Interviewer: What chemical problem does this site pose?

Designer: A binder has to cover exposed hydrophobic side chains on the target's helices while finding hydrogen-bond partners for the glycine-rich loops beside them. The target is a gamma-glutamyl-gamma-aminobutyrate hydrolase family protein from a Nitrospirota bacterium, and the binder is an 89-residue minibinder. All structures and binding effects here are computed, not measured.

Interviewer: The target sequence is: MIPFIGITSDYSENSFALKDSYITALHVIGFDVCILPVIPGVSSMPEKLDGVVISGGDDIHPSYYGEEPFSGLKLIDNRRTDFEIAVFMECLKMNKPVLGICNGMQLMNVALGGSLYQDIAGQIPVAINHGNGYHNINISDSSLLEGGAYPVNTSHHQAVKQTGGGVHIIARSSDGVIEAFSVENQHFSLGVQWHPERDLDNTLNRQVLLRFKEACIAGK

The starting binder is: MRLSPESRRELEELVERAERRPDRGRGLPPGMREHFLAILLGDDDDPALARLRQLAREAFEAFVAGEIDFIEFLRRMNAIRVEIERRER

Folding the sequences together gives this model.
């Protein structure tokens, strides 16, 4: 059985866009995928989908978590953020599987009332490199991911600061940065700070996508 | 200001109504009750903190009444939370 899922897209300059690595990875794992355009208002789209991926992107405006923006942020159009929050909330109400990737994980946290470090380098004195390359994370045993230490790619300058309501932390890097969490009382609602779609030779990345696929099939 | 058991119960009922709001996809998601109760509930002698908690109650009432959507509610509650934390520092 092939689950039919939606993935959120970027919106800028009156256009919708999504990096092809998302589609390539999801296709290889075995999903039918619809790219979700940014639209205003509450969306009923999750009702028709077996699951939703919240894709990576630039920075969420800090007003969503009660802060003033630092200089140098590259801000997402608020219309995208509003749409992703609405879709995620509808998924939570329906117990619909969700996978948040990179900025998508950060969106999930903010939607649940949490906050972000706007700049890891400026706000976490002991931070390791999160901007490029690979680093290790430690995963706690959970129903969603097998515990252990794993190398993952890294490509972000922001991170979860305060967790939102119902957030259960699953993984951290050595500097304490949150690298994955689940949402309580959900069949499958997982945020990961790295990019599993960029390297399917990594067994943890395949596990993330396969566990999401299993959840989408089971919830049918 | 000190919360009576009666006032505490009223605030808990307000959160419950927000959780059960009938709009599709627009009520509070499960698991956020304690997060929001922490903003609503406090025994504050400081009038500024008491006023901030009153603003939080007003945001909840507007949300339950359908006057604001979840995103506007979230922005208001997070702004209030930040100010409460700053003053309690």
């Amino acid at each position: 059985m092939i689950p039919f899922i939606g993935i959120t897209s970027d919106y800028s300059e009156n256009s919708f866009a999504l990096k092809d690595s998302y589609i390539t990875a999801l296709h290889v794992i075995g999903f039918d995928v619809c790219i979700l355009p940014v639209i205003p208002g509450v969306s009923s789209m999750p009702e028709k989908l077996d699951g939703v991926v919240i894709s990576g992107g630039d920075d969420i405006h800090p007003s969503y978590y009660g802060e003033e923006p630092f200089s140098g942020l590259k801000l997402i159009d608020n219309r995208r953020t509003d749409f992703e929050i609405a879709v995620f909330m509808e998924c939570l109400k329906m117990n619909k599987p969700v996978l948040g990737i990179c900025n998508g994980m950060q969106l999930m946290n903010v939607a649940l009332g949490g906050s972000l470090y706007q700049d890891i380098a400026g706000q976490i004195p002991v931070a390791i490199n999160h901007g490029n390359g690979y680093h290790n994370i430690n995963i706690s045993d959970s129903s969603l991911l097998e515990g252990g230490a794993y190398p993952v790619n890294t490509s972000h300058h922001q991170a979860v600061k305060q967790t939102g309501g119902g957030v259960h932390i699953i993984a951290r890097s050595s500097d304490g940065v949150i690298e994955a969490f689940s949402v309580e009382n959900q069949h499958f609602s997982l945020g990961v700070q790295w990019h599993p779609e960029r390297d399917l030779d990594n067994t943890l990345n395949r596990q993330v996508l396969l566990r999401f696929k299993e959840a989408c099939i089971a919830g049918k | 200001m000190r919360l009576s058991p009666e006032s505490r119960r009223e605030l808990e009922e307000l959160v419950e109504r927000a959780e059960r709001r009938p709009d599709r996809g627009r009520g509070l998601p499960p698991g956020m009750r304690e997060h929001f109760l922490a903003i609503l509930l406090g025994d504050d002698d400081d009038p500024a903190l008491a006023r901030l908690r009153q603003l939080a109650r007003e945001a909840f009432e507007a949300f339950v009444a359908g006057e604001i959507d979840f995103i506007e509610f979230l922005r208001r509650m997070n702004a209030i939370r930040v100010e409460i934390e700053r003053r309690e520092r």

How do they meet?

Designer: On binder helix 4, F70 and I71 lie against target I85, while R75, N78 and R81 make hydrogen bonds. Binder helix 2 meets the target loops around G113 and G166, and binder P29, in a loop, rests on target M89 and L92. Each edit is made to the working design, the best one so far.

Interviewer: What does R26L+N78S do?

Designer: It is a predicted gain and gives the new working design. In the binder loop, R26 has no steady partner, whereas leucine settles against target V42, A86 and M89. On helix 4, serine keeps the asparagine's hydrogen bond to the backbone of target Y64 and its contact with Y65. Covering the hydrophobic patch is the likelier cause, though the two edits are not separated.

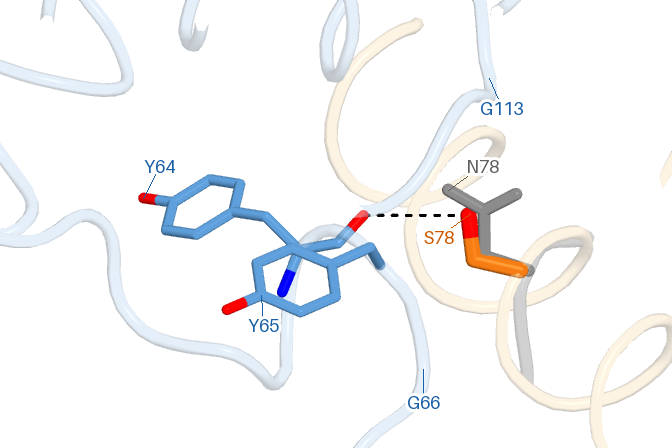
N78S near target Y64, Y65, G66 and G113, with the old side chain gray, the new one orange and target residues blue. Here and below, any dashes link polar atoms that lie close in one sampled model; only those that persist from model to model count as bonds in the text.

Interviewer: And G31Q, in helix 2?

Designer: It is computed to be favorable and is carried forward. The backbone hydrogen bond to target G166 remains. Glutamine adds packing against target G166 and V183 and a hydrogen bond to the backbone of E184. Its length and polar tip probably let it use a surface that glycine cannot reach.

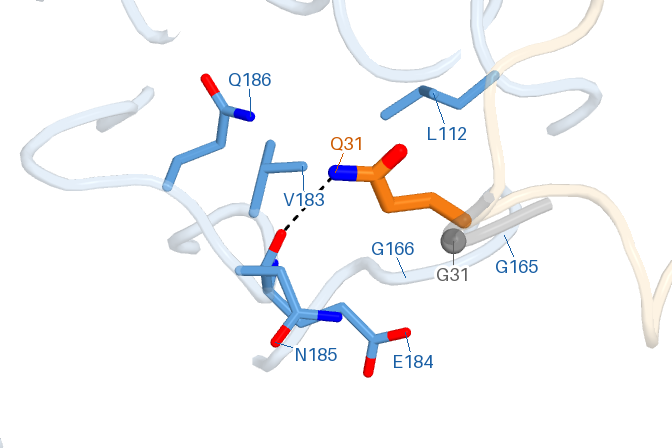
G31Q with target G166, V183, E184 and their neighbors.

Interviewer: How does P29T+R75Q fare?

Designer: It is a large predicted loss. In the working design, P29 sits on target M89 and L92, and R75 both lies against and hydrogen-bonds to target Y64. The variant cannot be placed reliably, so its contacts are unknown. Either a more polar loop residue or a shorter side chain on helix 4 could be responsible.

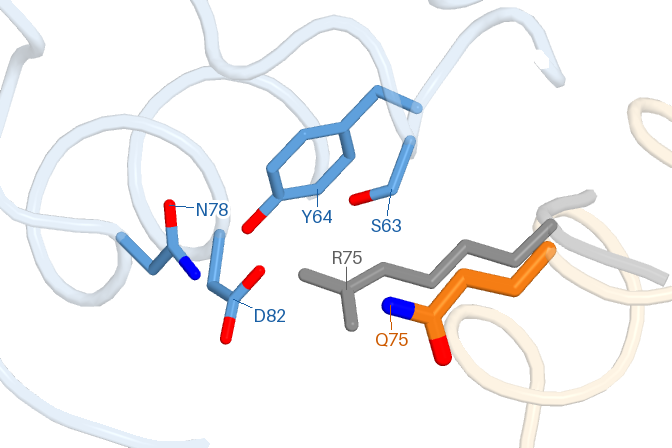
R75Q laid onto the earlier design's pose, near target S63, Y64, N78 and D82.

Interviewer: What about L26I+P29A+S78I+E85F?

Designer: By the model, this design is much less likely to bind, and no dependable pose emerges. The loop edits reshape two residues that cover target M89. On helix 4, hydrophobic groups replace S78, beside target Y65, and E85, which hydrogen-bonds to target Q162 in the working design. No single edit can take the blame.

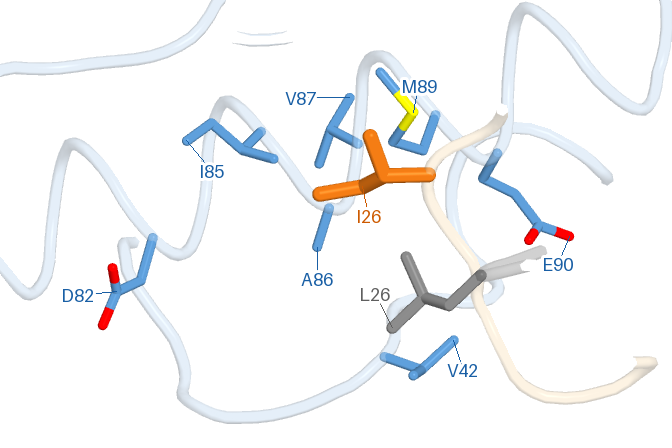
L26I laid onto the earlier design's pose, among target residues including V42, A86 and M89.

Interviewer: What comes of G27A+M32A+F36Y+R87L?

Designer: The predicted effect is positive, and all four join the working design. Binder A27 in the loop and Y36 in helix 2 now graze target M89 and G113 respectively, where their predecessors have no steady contact. A32 trades methionine's packing on target L112 for light contact with L112 and G165. Binder position 87, on helix 4, has no steady partner either way. Meanwhile, binder P29 shifts from target L92 to L112. The smaller alanine may make room for that shift, but the credit belongs to the set.

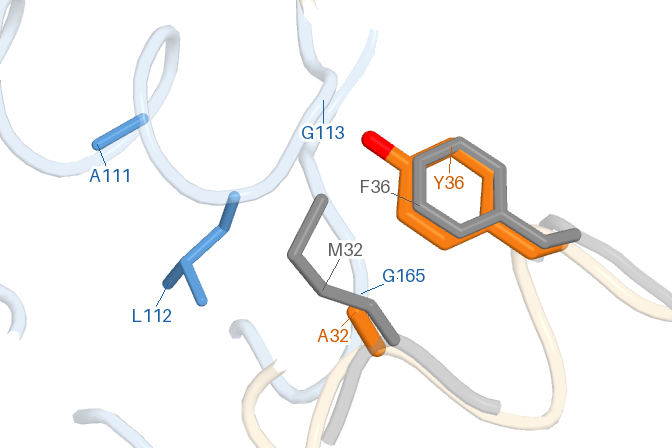
M32A+F36Y beside target A111, L112, G113 and G165.

Interviewer: And A79Y, on helix 4?

Designer: It is computed to be strongly unfavorable. Tyrosine only brushes target G66, just as alanine does, so the ring adds no packing. Elsewhere, binder Q31 loses its hydrogen bond to the backbone of target E184. The added bulk may alter how the binder sits, but the local contacts do not explain so large an effect.

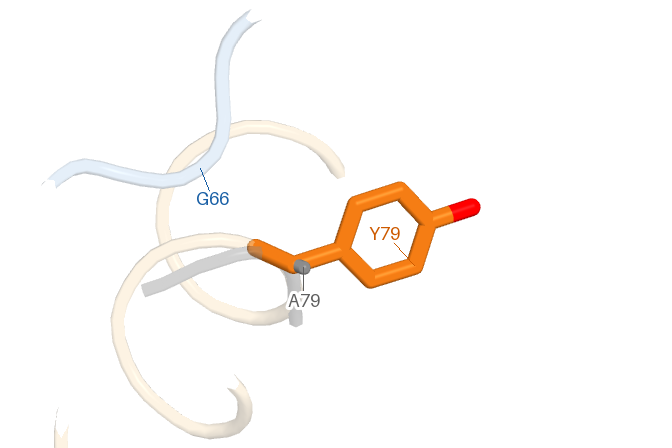
A79Y next to target G66.

Interviewer: What does P29T do alone?

Designer: It brings a large predicted loss. Proline covers target M89 and L112, whereas threonine lies against target G166 and hydrogen-bonds to its backbone. Binder L26 also loses target V42, and Q31 loses target V183. Proline's rigid, nonpolar ring probably holds the loop on the hydrophobic patch, and a new hydrogen bond does not appear to compensate. This edit could account for the P29T+R75Q result, leaving the effect of R75Q unknown.

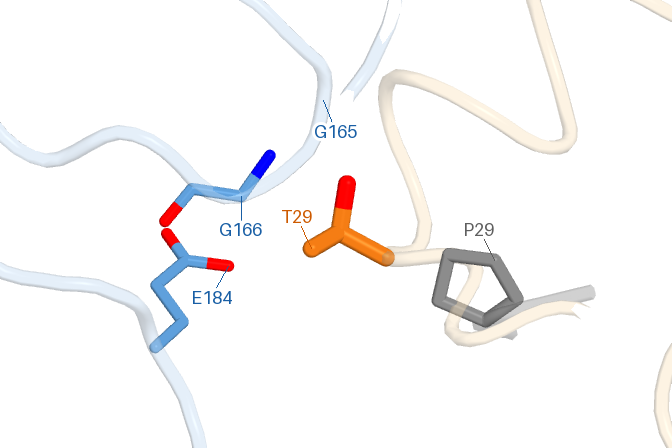
P29T with the old binder laid onto the new pose, near target G165, G166 and E184.

Interviewer: How about S78D?

Designer: The predicted effect is strongly negative, with no trustworthy placement of the binder. S78 hydrogen-bonds to the backbone of target Y64 and rests against Y65. Serine and the original asparagine can both donate a hydrogen bond, which charged aspartate cannot. A plausible reading is that a negative charge is poorly tolerated so close to backbone carbonyls.

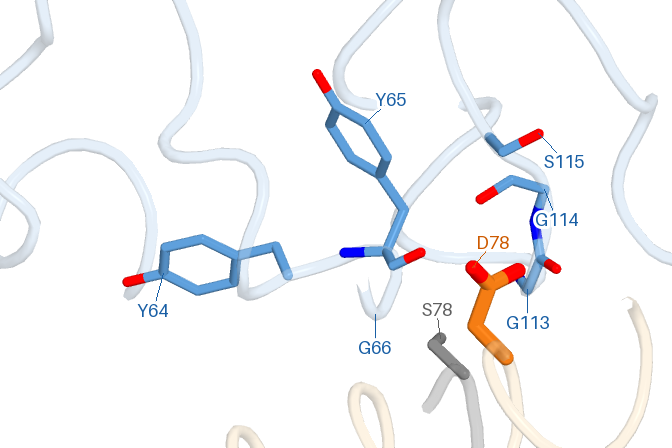
S78D among target residues including Y64, Y65, G66 and G113.

Interviewer: What happens with Y36E?

Designer: The design becomes far less likely to bind, by the model. Y36 makes only glancing contact with target G113, and the variant has no reliable pose, so contacts say little about why. Both phenylalanine and tyrosine are compatible with a modelled complex, so the ring may support the binder's own fold, or the charge may be unwelcome here.

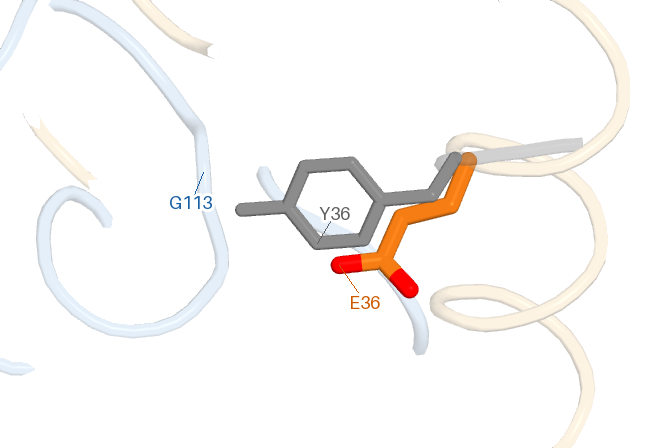
Y36E laid onto the earlier design's pose, beside target G113.

Interviewer: And A32V+L74R?

Designer: Together they are computed to be highly unfavorable, and the binding mode is unresolved. Binder A32 sits close to target L112 and G165, while L74, on helix 4, lightly touches target Y64, I85, V110, A111 and G113. Arginine would bring a long, charged chain into those mostly nonpolar surroundings, and branched valine suits a helix less well than alanine. Either could matter.

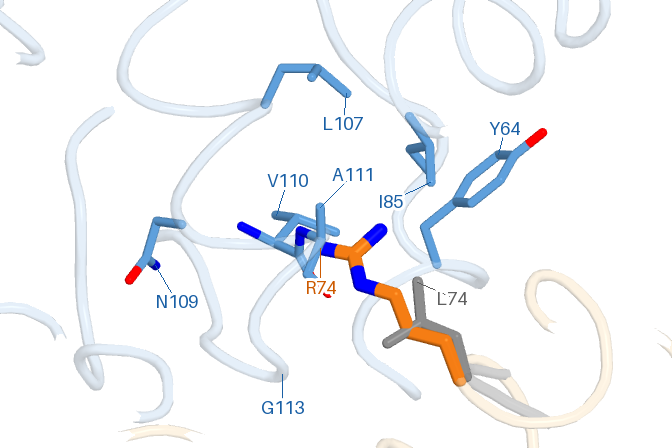
L74R laid onto the earlier design's pose, with target Y64, I85, V110, A111 and their neighbors.

Interviewer: What about E85F by itself?

Designer: That is a large predicted loss, and the model finds no convincing complex. Binder E85 hydrogen-bonds to target Q162, which a phenylalanine side chain cannot do. This end of helix 4 seems to need a polar partner for that glutamine, and extra hydrophobic surface is no substitute.

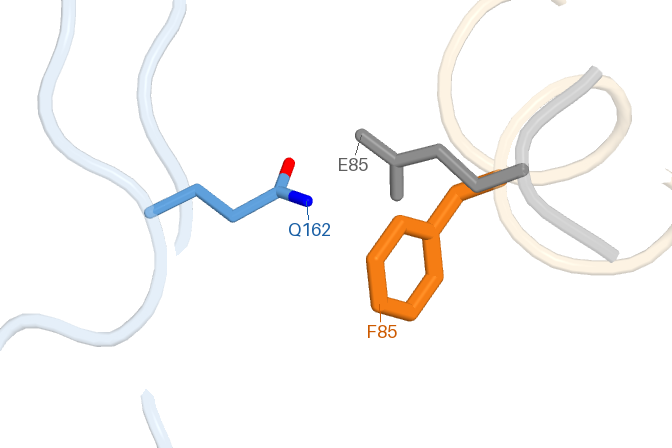
E85F laid onto the earlier design's pose, near target Q162.

Interviewer: How does L74M+S78I+A79H+R81K turn out?

Designer: Its predicted effect is sharply negative, and its pose is uncertain. All four edits lie on helix 4, where L74 and A79 touch the target only lightly. Isoleucine lacks the hydroxyl of S78, which bonds to the backbone of target Y64. Lysine keeps the charge of R81 but lacks the broad guanidinium group that probably lets it hydrogen-bond to both target Q162 and the G113 backbone. The individual costs remain unknown.

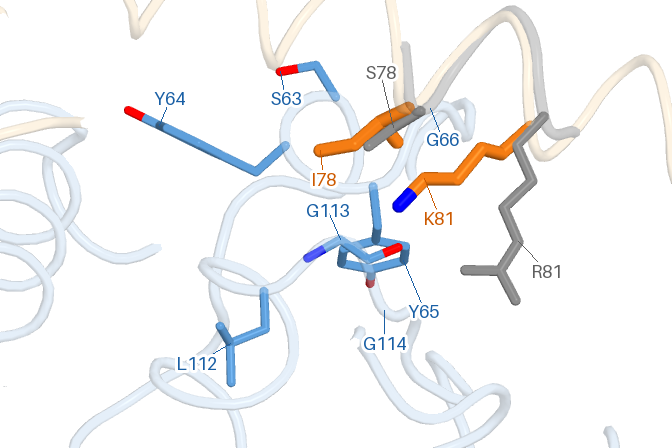
S78I+R81K laid onto the earlier design's pose, near target residues including Y64, Y65 and G113.

Interviewer: What does R24V do in the loop?

Designer: By the model, it makes binding much less likely. R24 skims target V42, while valine has no steady contact, and binder L26 loses its packing on V42 as well. So faint a direct contact hardly explains the outcome. Valine's branching may change the loop shape that positions L26.

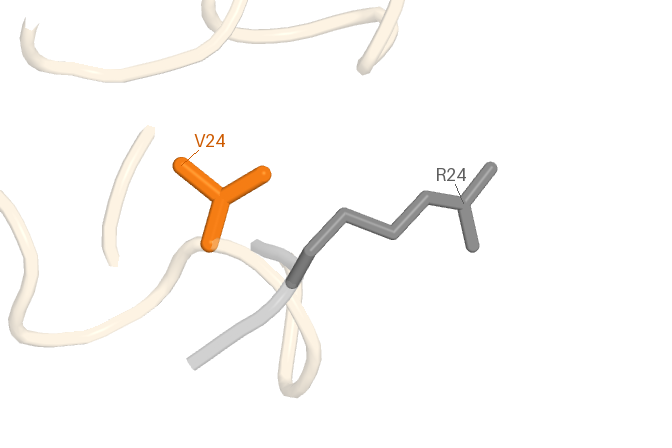
R24V with the old binder laid onto the new pose and no target residue close enough to be drawn.

Interviewer: And P29V+A79Q?

Designer: The pair is computed to be very unfavorable. Valine keeps contact with target M89 but exchanges L112 for L92, and binder L26 again comes away from target V42. Glutamine, like alanine, only grazes target G66, adding a light touch on S63. The edits are not separated, but the result fits the idea that proline supplies a loop shape that a merely hydrophobic residue cannot.

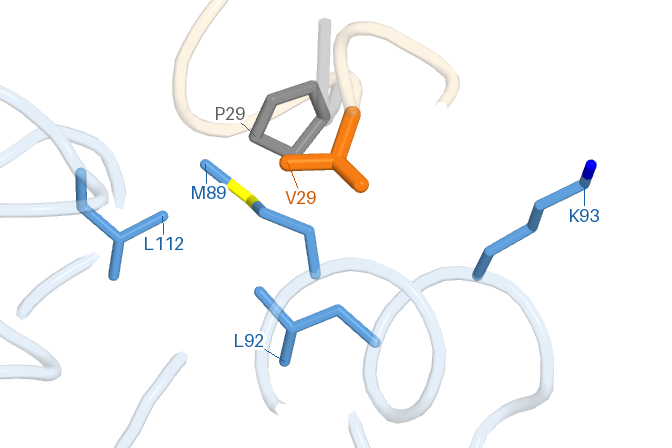
P29V with target M89, L92, K93 and L112.

Interviewer: What is the effect of G25N+P29G+R81K+E85W?

Designer: A large predicted loss, with no reliable structure of the complex. In the working design, G25 brushes target V42, P29 covers target M89 and L112, and both R81 and E85 hydrogen-bond to target Q162. The edits change where the loop can flex and replace both partners of that glutamine, so either region could be the cause.

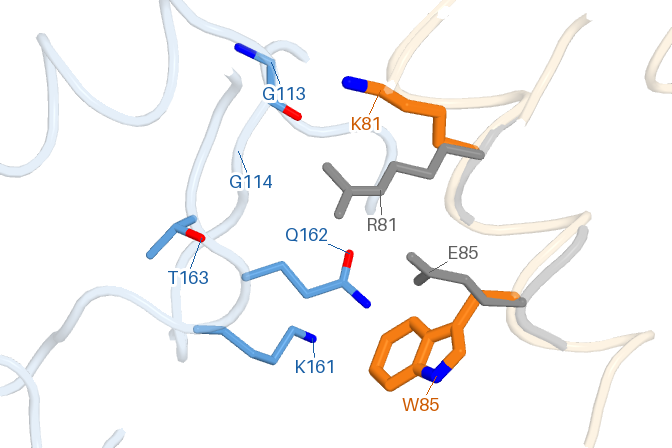
R81K+E85W laid onto the earlier design's pose, near target G113, Q162 and their neighbors.

Interviewer: How about G25S+L26R+Q31F+A32Q?

Designer: The predicted effect is strongly negative, and the binder cannot be placed with confidence. Arginine replaces the leucine that covers target V42, A86 and M89. Phenylalanine removes the amide of Q31, the residue that bonds to the backbone of target E184. Binder G25 and A32, which just reach the target, both grow. Lost packing, lost hydrogen bonding and crowding are all possible causes.

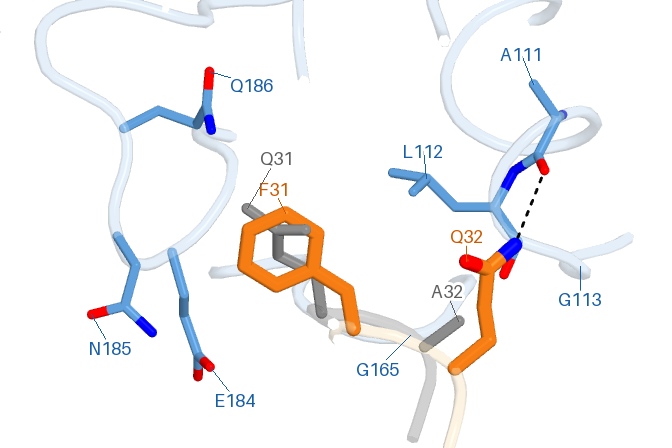
Q31F+A32Q among target residues including L112, G165 and E184.

Interviewer: Which design is best overall?

Designer: The one carrying R26L+G27A+G31Q+M32A+F36Y+N78S+R87L. It shows a large predicted gain over the start, and its interface is modelled with confidence. Its sequence is: MRLSPESRRELEELVERAERRPDRGLALPPQAREHYLAILLGDDDDPALARLRQLAREAFEAFVAGEIDFIEFLRRMSAIRVEIERLER

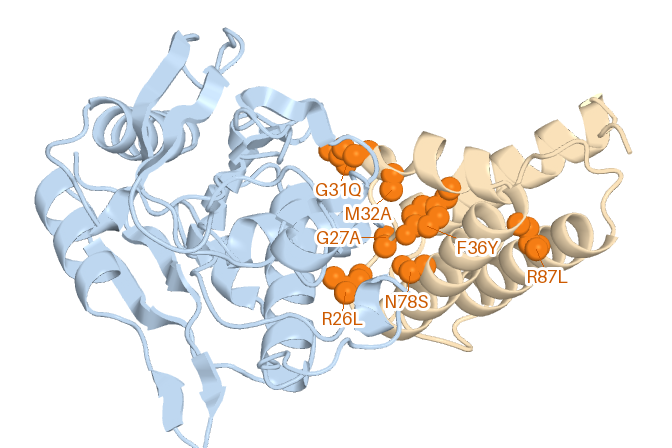
The whole final complex, with the target pale blue, the binder pale orange and side chains that differ from the start as orange spheres.

Interviewer: So what does this target want from a binder?

Designer: The predictions favor nonpolar cover for target V42, A86, M89 and L112, supplied by leucine at binder position 26 and proline at 29. Binder F70 and I71 extend that cover over target I85, though no edit tests them.

Around this patch, they favor hydrogen bonds to the target's backbone: binder Q31 to G166 and E184, H35 and R81 to G113, and a small neutral donor such as S78 to Y64. Binder R75 also bonds to target Y64, while R81 and E85 share target Q162.

They disfavor replacing binder P29, putting an acid at position 36 or 78, putting a bulky aromatic at 79 or 85, and placing valine at 24. Even positions that scarcely touch the target deserve care, because editing them can cost predicted contacts elsewhere.